User: How does a nanobody grip a surface where exposed isoleucines and a tyrosine lie right beside charged side chains? The target is the signal recognition particle 19 kDa protein from Desulfurococcales.

Target sequence: MSRDYKGRKIVIYPQYIDSTIPRSRGRRIPRNLAVSKPKIEEIIKAANELGLNPQYEESAYPKYWWMKGRVIVDKVGSKLNTLKIIAKKIKDLRK

Starting nanobody: EVQLVESGGGLVQPGGSLTLSCAASGYLTIYSTMAWYRQAPGKKRELVAYIFHESLIYYMDSVKGRFTISRDNAKNSVYLQMNSLRAEDTAVYYCAKTSVYHRNLNEDDFDYWGQGTLVTVSS

This is the structural model for those sequences.
């Protein structure tokens, strides 16, 4: 019996790790661990440097230019852990 | 919904330079992956370079250091600056677009293709 733990992925929307967004509006990690207004390209760059094989998918409604897409990455431990390490990496890259 | 039109191809001597342009109709987000492919006579079409956003860029080994991909979001355009051209760079060059990014993009990932512009490097 085989399991593809490397094939297990999570979906990341920028609001999940955005320190300017309250939990009720979509933040998924503690505010002090989140980053302000993370951009799609920052999430991708962080995930690439962490070896998480990021993929980007455009919004289902691309004609609404403000509706950004999403990033899909390999999961590291829990979904929550993966979000935290990506947010931390973005913080490091902004320095 | 998106149409891509390449321009700037032509005849150039070895060692010369050429700039290819790809104008897109419709709106291109900076989160589109834009690529240049080329196909020499009798060969399979091959990826030359791609750009996602302004800074996530790939080049095939044989063009690295000689070619530069860039995009101008205000003009809805993508460019390929080709320097130090060689005979083996002779090909039809195609602009392509996908809404997907990952590190192992292949030809099947691209949804929109231009008709191509011919580059000939000859004495």
């Amino acid at each position: 019996m085989s399991r593809d733990y490397k094939g297990r992925k999570i979906v990341i929307y920028p609001q999940y790790i955005d320190s300017t967004i309250p939990r009720s509006r979509g933040r998924r990690i503690p505010r002090n661990l989140a980053v302000s207004k993370p951009k799609i390209e920052e999430i991708i760059k962080a995930a690439n440097e962490l070896g998480l094989n990021p993929q980007y998918e455009e919004s289902a409604y691309p004609k609404y230019w403000w509706m950004k897409g999403r990033v899909i990455v390999d999961k590291v431990g829990s979904k929550l852990n993966t979000l935290k390490i990506i947010a931390k990496k973005i913080k490091d890259l902004r320095k | 919904e998106v149409q891509l039109v390449e321009s700037g191809g032509g005849l150039v001597q070895p060692g010369g330079s050429l700039t290819l342009s790809c104008a897109a109709s419709g709106y291109l987000t900076i989160y589109s992956t834009m690529a240049w492919y080329r196909q020499a006579p009798g060969k399979k079409r091959e990826l030359v370079a791609y750009i996602f956003h302004e800074s996530l860029i790939y080049y095939m080994d044989s063009v690295k250091g000689r070619f530069t991909i860039s995009r101008d979001n205000a003009k809805n355009s993508v460019y390929l600056q080709m320097n130090s051209l060689r005979a083996e760079d002779t090909a039809v060059y195609y602009c392509a677009k996908t809404s997907v990014y990952h590190r192992n993009l292949n030809e099947d990932d691209f949804d929109y293709w231009g008709q191509g512009t011919l580059v000939t490097v000859s004495s």

Reply: It has to cover the greasy groups while leaving their polar neighbours access to water or hydrogen-bond partners. The structures and outcomes discussed here are a model's predictions, plausible but untested by experiment. Numbering runs sequentially along each chain, without an antibody scheme.

At the start, binder Y31 in CDR1 lies against target I40 and Y56, while binder F52 and L56 in CDR2 cover target I44. Binder Y31 and H53 both hydrogen-bond to target E41. CDR3 runs alongside the target strand holding Q55 and Y56. Each variant is built on the running best and compared with it.

User: What does H102R do in the binder's CDR3?

Reply: Predicted affinity increases, and this variant becomes the running best. Both histidine and arginine rest against target Q55, so the contacts do not explain the gain. A positive charge may suit a site with several glutamates, but that is an inference.

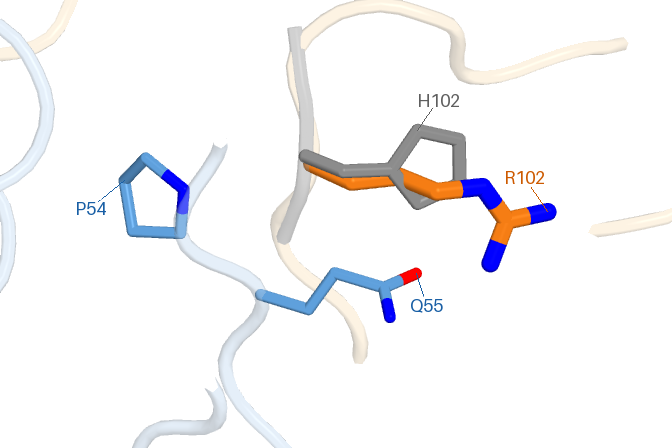
H102R beside target P54 and Q55, with the old side chain gray, the new one orange and target residues blue. Each close-up shows one of several predicted models, with close polar atoms joined by dashes; the text counts only contacts that most of the models share.

User: What about Y31H together with R102K?

Reply: The pair is far less likely to bind, by the model, and neither replacement is kept. Binder Y31 touches target I40, E41 and Y56 beforehand, and binder R102 touches target Q55. Afterwards the nanobody has no reliable placement, and this variant alone cannot show which change is responsible.

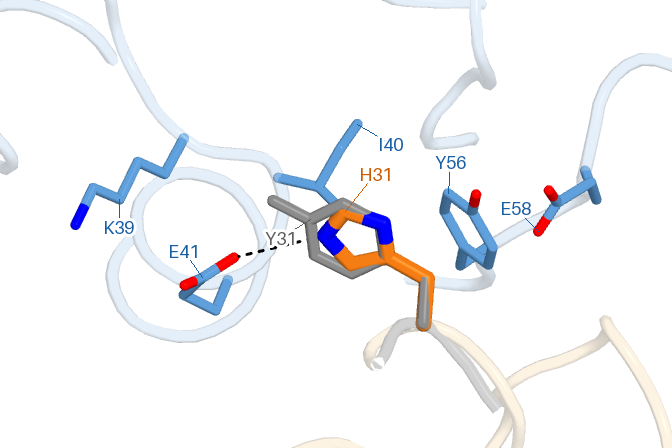
Y31H among target K39, I40, E41, Y56 and E58.

User: How do L56I in CDR2 and V100T in CDR3 fare together?

Reply: They outperform the running best in silico, and both carry forward. Binder I56 keeps leucine's contact with target I44 and also reaches E41. Where valine only grazes target Y56, the similarly shaped threonine brings a hydroxyl and hydrogen-bonds to that residue's backbone. Binder S99 loses its bond to target E58. Either replacement, or both, could supply the gain.

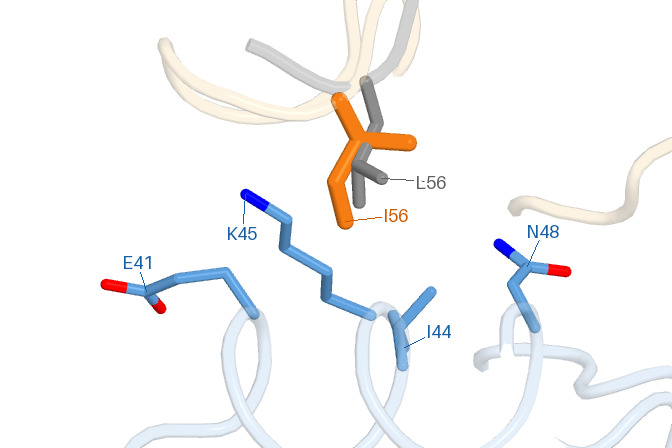
L56I beside target E41, I44, K45 and N48.

User: And F52M, in CDR2?

Reply: This is expected to be a much weaker binder, so F52 stays. Its ring lies against target I40, I44 and Y56, whereas methionine reaches only I44 and Y56. The nanobody shifts, and its R103 leaves target N48. A flexible chain probably cannot brace this hydrophobic patch as a flat ring does.

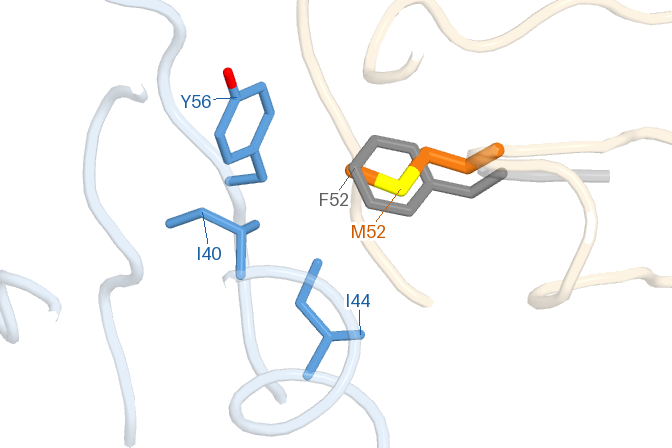
F52M with target I40, I44 and Y56.

User: What happens with S55H in the same loop?

Reply: Predicted affinity decreases, and serine is retained. Binder S55 hardly meets target E41, while histidine leans on it and bonds to it through the backbone. Binder Y31, however, loses its own hydrogen bond to that glutamate, so the larger residue may disturb the arrangement around it.

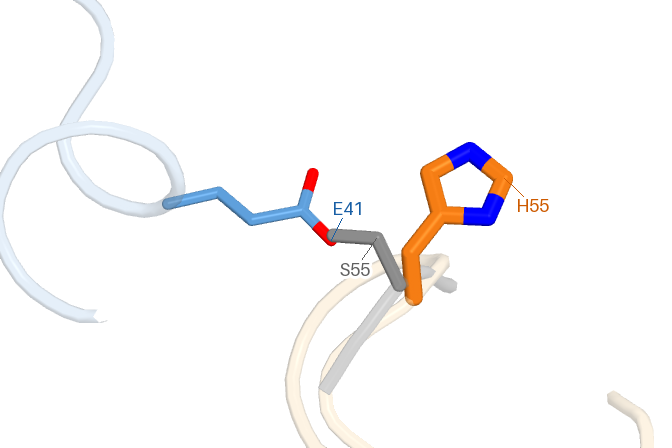
S55H next to target E41.

User: What does S99Y do in CDR3?

Reply: It underperforms in silico and is dropped. Serine and tyrosine both sit against target E58, and binder R103 even gains a hydrogen bond to target N48. These contacts leave the decline unexplained.

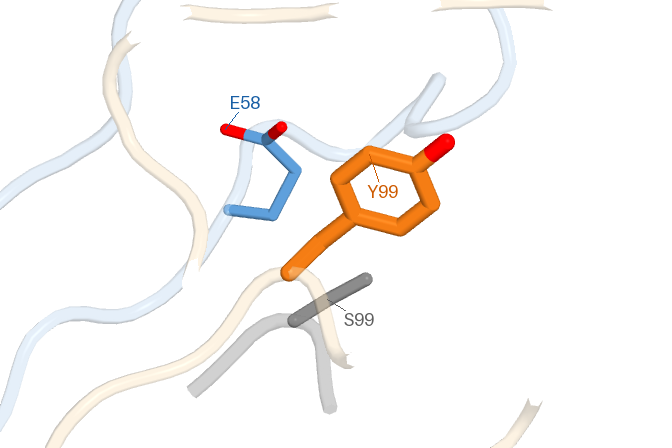
S99Y next to target E58.

User: How about H53G in CDR2?

Reply: It is predicted to be harmless but no better, so the running best keeps H53. Glycine gives up histidine's packing and hydrogen bond with target E41, and binder Y31 loses its bond there too. In exchange, the backbones of binder E54 and S55, along with the S55 side chain, bond to the glutamate. These substitutes plausibly offset the losses.

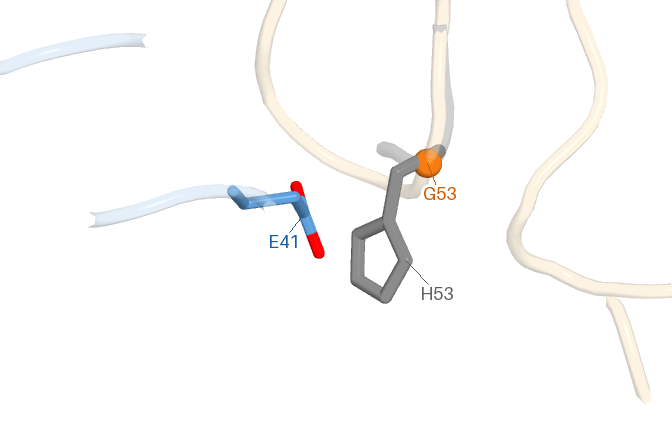
H53G next to target E41.

User: And S32H, in CDR1?

Reply: This variant is expected to be a stronger binder and becomes the running best. Serine has no consistent partner, but histidine hydrogen-bonds to target E58, and neighbouring binder Y31 now also presses against target E41. The longer side chain seems to span a gap that serine cannot.

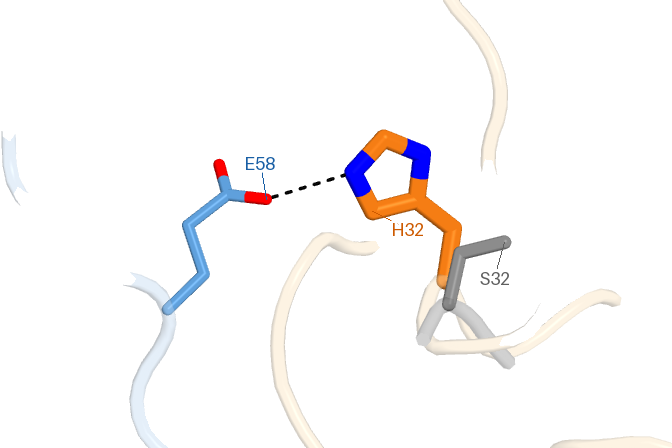
S32H next to target E58.

User: What does Y31R do next door?

Reply: Predicted affinity falls sharply, and the replacement is rejected. The binder's tyrosine covers target I40, E41 and Y56 and hydrogen-bonds to E41, while with arginine the model finds no convincing complex. Arginine could pair with a glutamate in principle, but it probably makes a poor cover for the hydrophobic residues alongside.

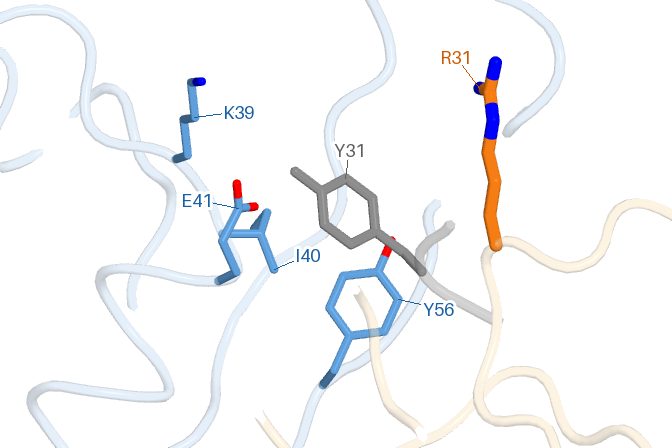
Y31R laid onto the earlier design's pose, with target K39, I40, E41 and Y56.

User: What about Y27F in CDR1 combined with S99Y?

Reply: The combination underperforms badly in silico and is not kept. Binder Y27 nestles against target P62 and K63 and bonds to their backbone, whereas phenylalanine, lacking the hydroxyl, makes no lasting contact. Binder H32 loses its bond to target E58, and binder Y31 its packing against target E41. Binder position 99 only skims target Y56 and E58 either way. The missing hydroxyl is a reasonable suspect, but S99Y is unfavorable alone in an earlier background and may contribute.

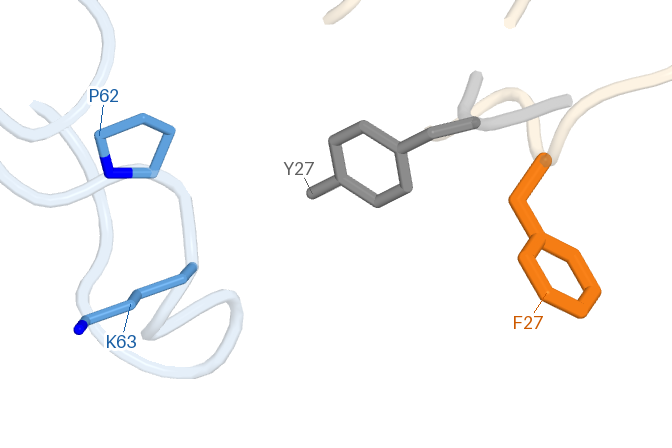
Y27F beside target P62 and K63.

User: And Y31M with R103N in CDR3?

Reply: Together they are predicted to be very harmful, and the running best stands. Methionine still touches target I40 and Y56 but loses tyrosine's hold on E41. Binder position 103 trades packing against target N48 for a hydrogen bond to target N53. The two effects cannot be separated here.

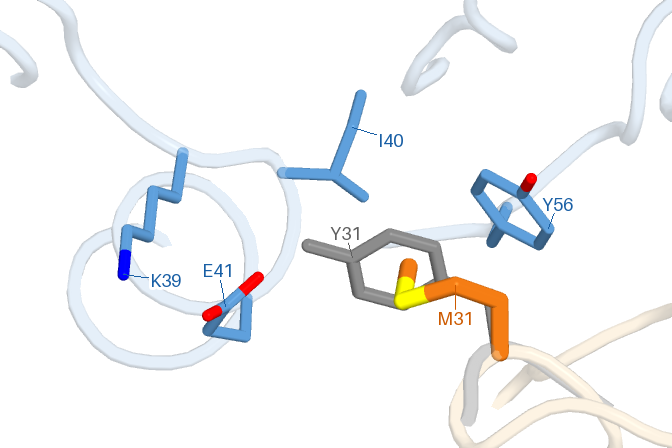
Y31M among target K39, I40, E41 and Y56.

User: How does Y101R fare in CDR3?

Reply: By the model, it is far less likely to bind, so Y101 remains. This tyrosine lies on target I44, hydrogen-bonds to target N48 and pairs backbone to backbone with target Y56. The arginine variant cannot be placed with confidence. Since arginine offers the same backbone groups, the tyrosine side chain probably holds that pairing in position.

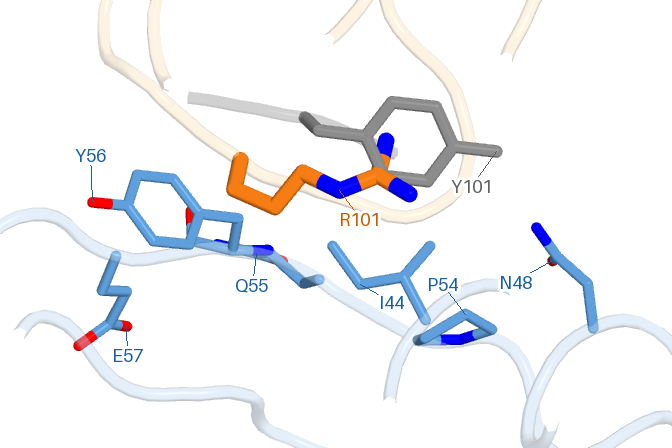
Y101R laid onto the earlier design's pose, with target I44, N48 and P54 through E57.

User: What does Y27Q do?

Reply: It is expected to be a much weaker binder and is set aside. Glutamine loses tyrosine's hold on target P62 and K63, binder Y31 lets go of target E41, and binder H32 loses its bond to target E58. Binder S55 gains bonds to target E41, but binder E54 brings a like charge near it. Polarity alone appears insufficient, and tyrosine's rigid reach may steady the rest of CDR1.

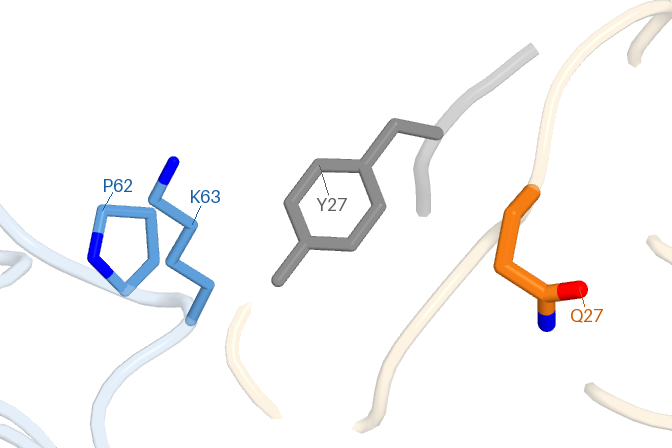
Y27Q beside target P62 and K63.

User: What about Y31W?

Reply: Predicted affinity drops steeply, and tyrosine stays. Tryptophan preserves the contacts with target I40 and Y56, and binder Y101 picks up target P54, but binder position 31 no longer touches or bonds to target E41. The larger ring apparently cannot put a donor where tyrosine puts its hydroxyl.

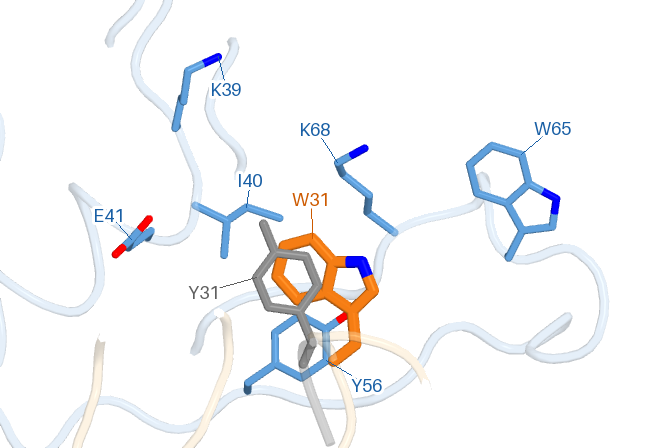
Y31W among target K39, I40, E41, Y56, W65 and K68.

User: And Y31H on its own?

Reply: It underperforms by a wide margin in silico and is discarded. Histidine also keeps target I40 and Y56 while losing E41, perhaps because it is too short. Binder H53 loses its bond to that glutamate as well, and new bonds from binder S55 do not make up the difference.

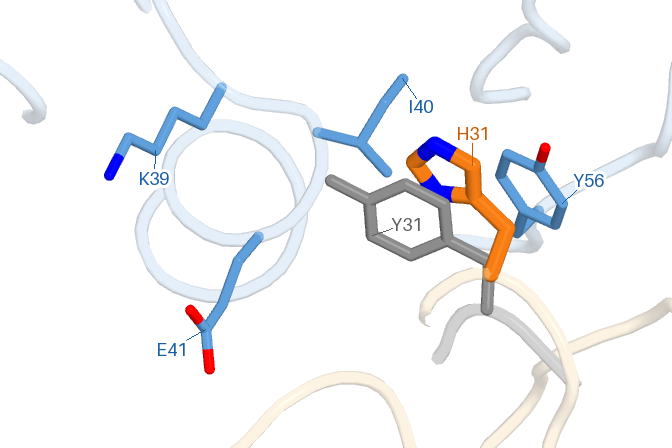
Y31H among target K39, I40, E41 and Y56.

User: What happens with I56E in the binder's CDR2?

Reply: The replacement is predicted to be strongly harmful, so isoleucine is retained. In the running best it rests on target I44 and K45, and with glutamate no dependable binding arrangement emerges. Any attraction to the lysine is probably outweighed by placing a charge against target I44 and near the acidic E41.

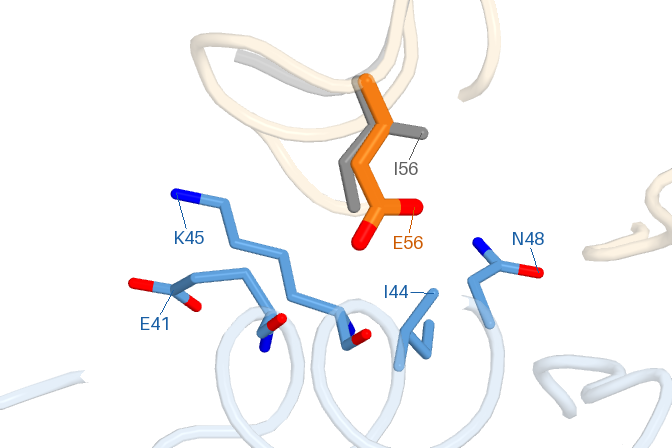
I56E laid onto the earlier design's pose, with target E41, I44, K45 and N48.

User: How about T100D in CDR3?

Reply: This variant is much less likely to bind, by the model, and T100 stays. Threonine's hydrogen bond to the backbone of target Y56 disappears, and aspartate merely brushes target Y56, E57 and E58. Losing a donor and bringing a negative charge toward glutamates could both contribute.

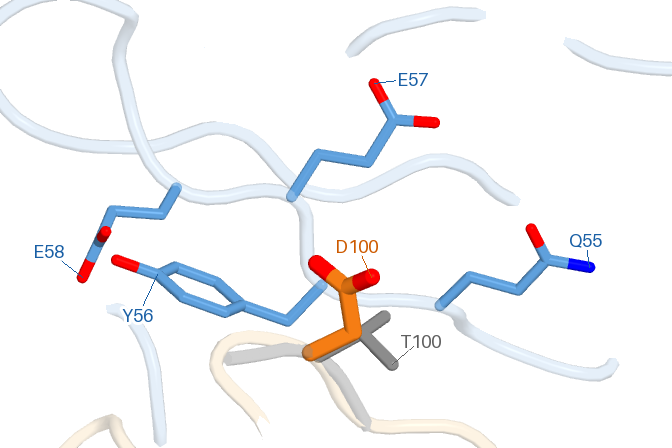
T100D alongside target Q55, Y56, E57 and E58.

User: What does H53N do in CDR2?

Reply: Predicted affinity decreases greatly, so histidine is kept. Asparagine touches and hydrogen-bonds to target E41 just as histidine does, but binder Y31 loses both its bond and its packing there. Glycine is tolerated here in an earlier background, where neighbours step in to bond to the glutamate. No such compensation appears with asparagine, which may explain the contrast.

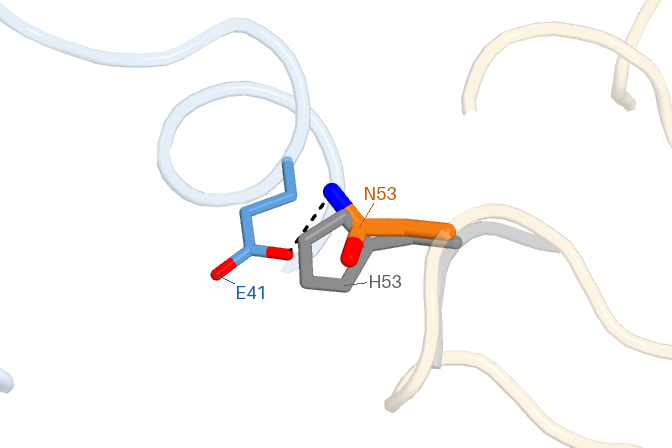
H53N next to target E41.

User: And R102K on its own?

Reply: Predicted affinity is about unchanged, and the running best keeps arginine. Lysine lies against target Q55 as arginine does, so either long, positive side chain seems to serve. This suggests that Y31H accounts for the decline when the two are paired.

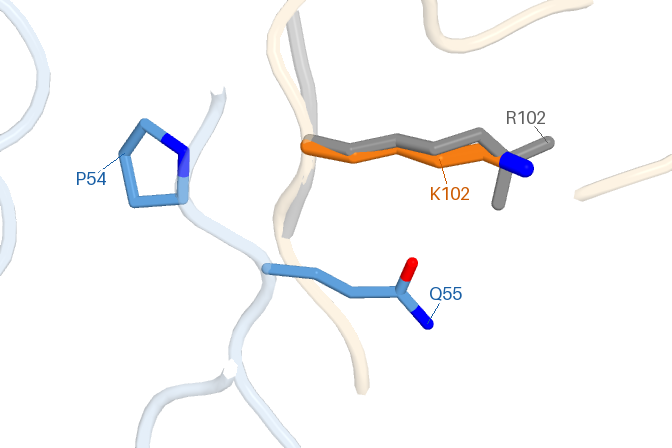
R102K beside target P54 and Q55.

User: Which design is best overall?

Reply: The one carrying S32H, L56I, V100T and H102R. It is expected to be a much stronger binder than the start, and its interface is modelled with confidence.

Its sequence: EVQLVESGGGLVQPGGSLTLSCAASGYLTIYHTMAWYRQAPGKKRELVAYIFHESIIYYMDSVKGRFTISRDNAKNSVYLQMNSLRAEDTAVYYCAKTSTYRRNLNEDDFDYWGQGTLVTVSS

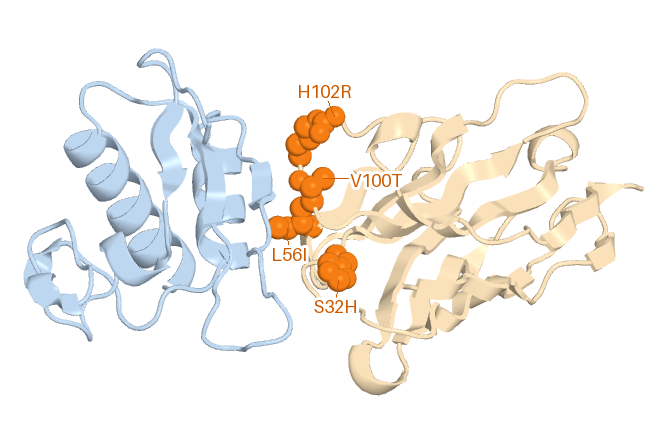
The whole final complex, with the target pale blue, the binder pale orange and the side chains that differ from the start as orange spheres.

User: What does this target want from a binder?

Reply: The predictions favor an aromatic core of binder Y31, F52 and Y101 over target I40, I44 and Y56. Tyrosine seems to suit binder positions 31 and 101 because it covers hydrophobic surface while bonding to a polar neighbour, target E41 or N48. Binder Y27 adds an anchor on the target loop at P62 and K63, apparently using both ring and hydroxyl.

Around that core, they favor histidines at binder positions 32 and 53, facing target E58 and E41. They also favor isoleucine at binder position 56 against the helix and threonine at 100 against the strand backbone, though the gain from those two is seen only jointly. Binder position 102 accepts arginine or lysine.

They disfavor acidic side chains at binder positions 56 and 100, the bulkier S55H and S99Y, asparagine at 53, and every tested replacement of the four aromatic anchors. A new hydrogen bond is not enough by itself, since several variants gain one and still lose predicted affinity.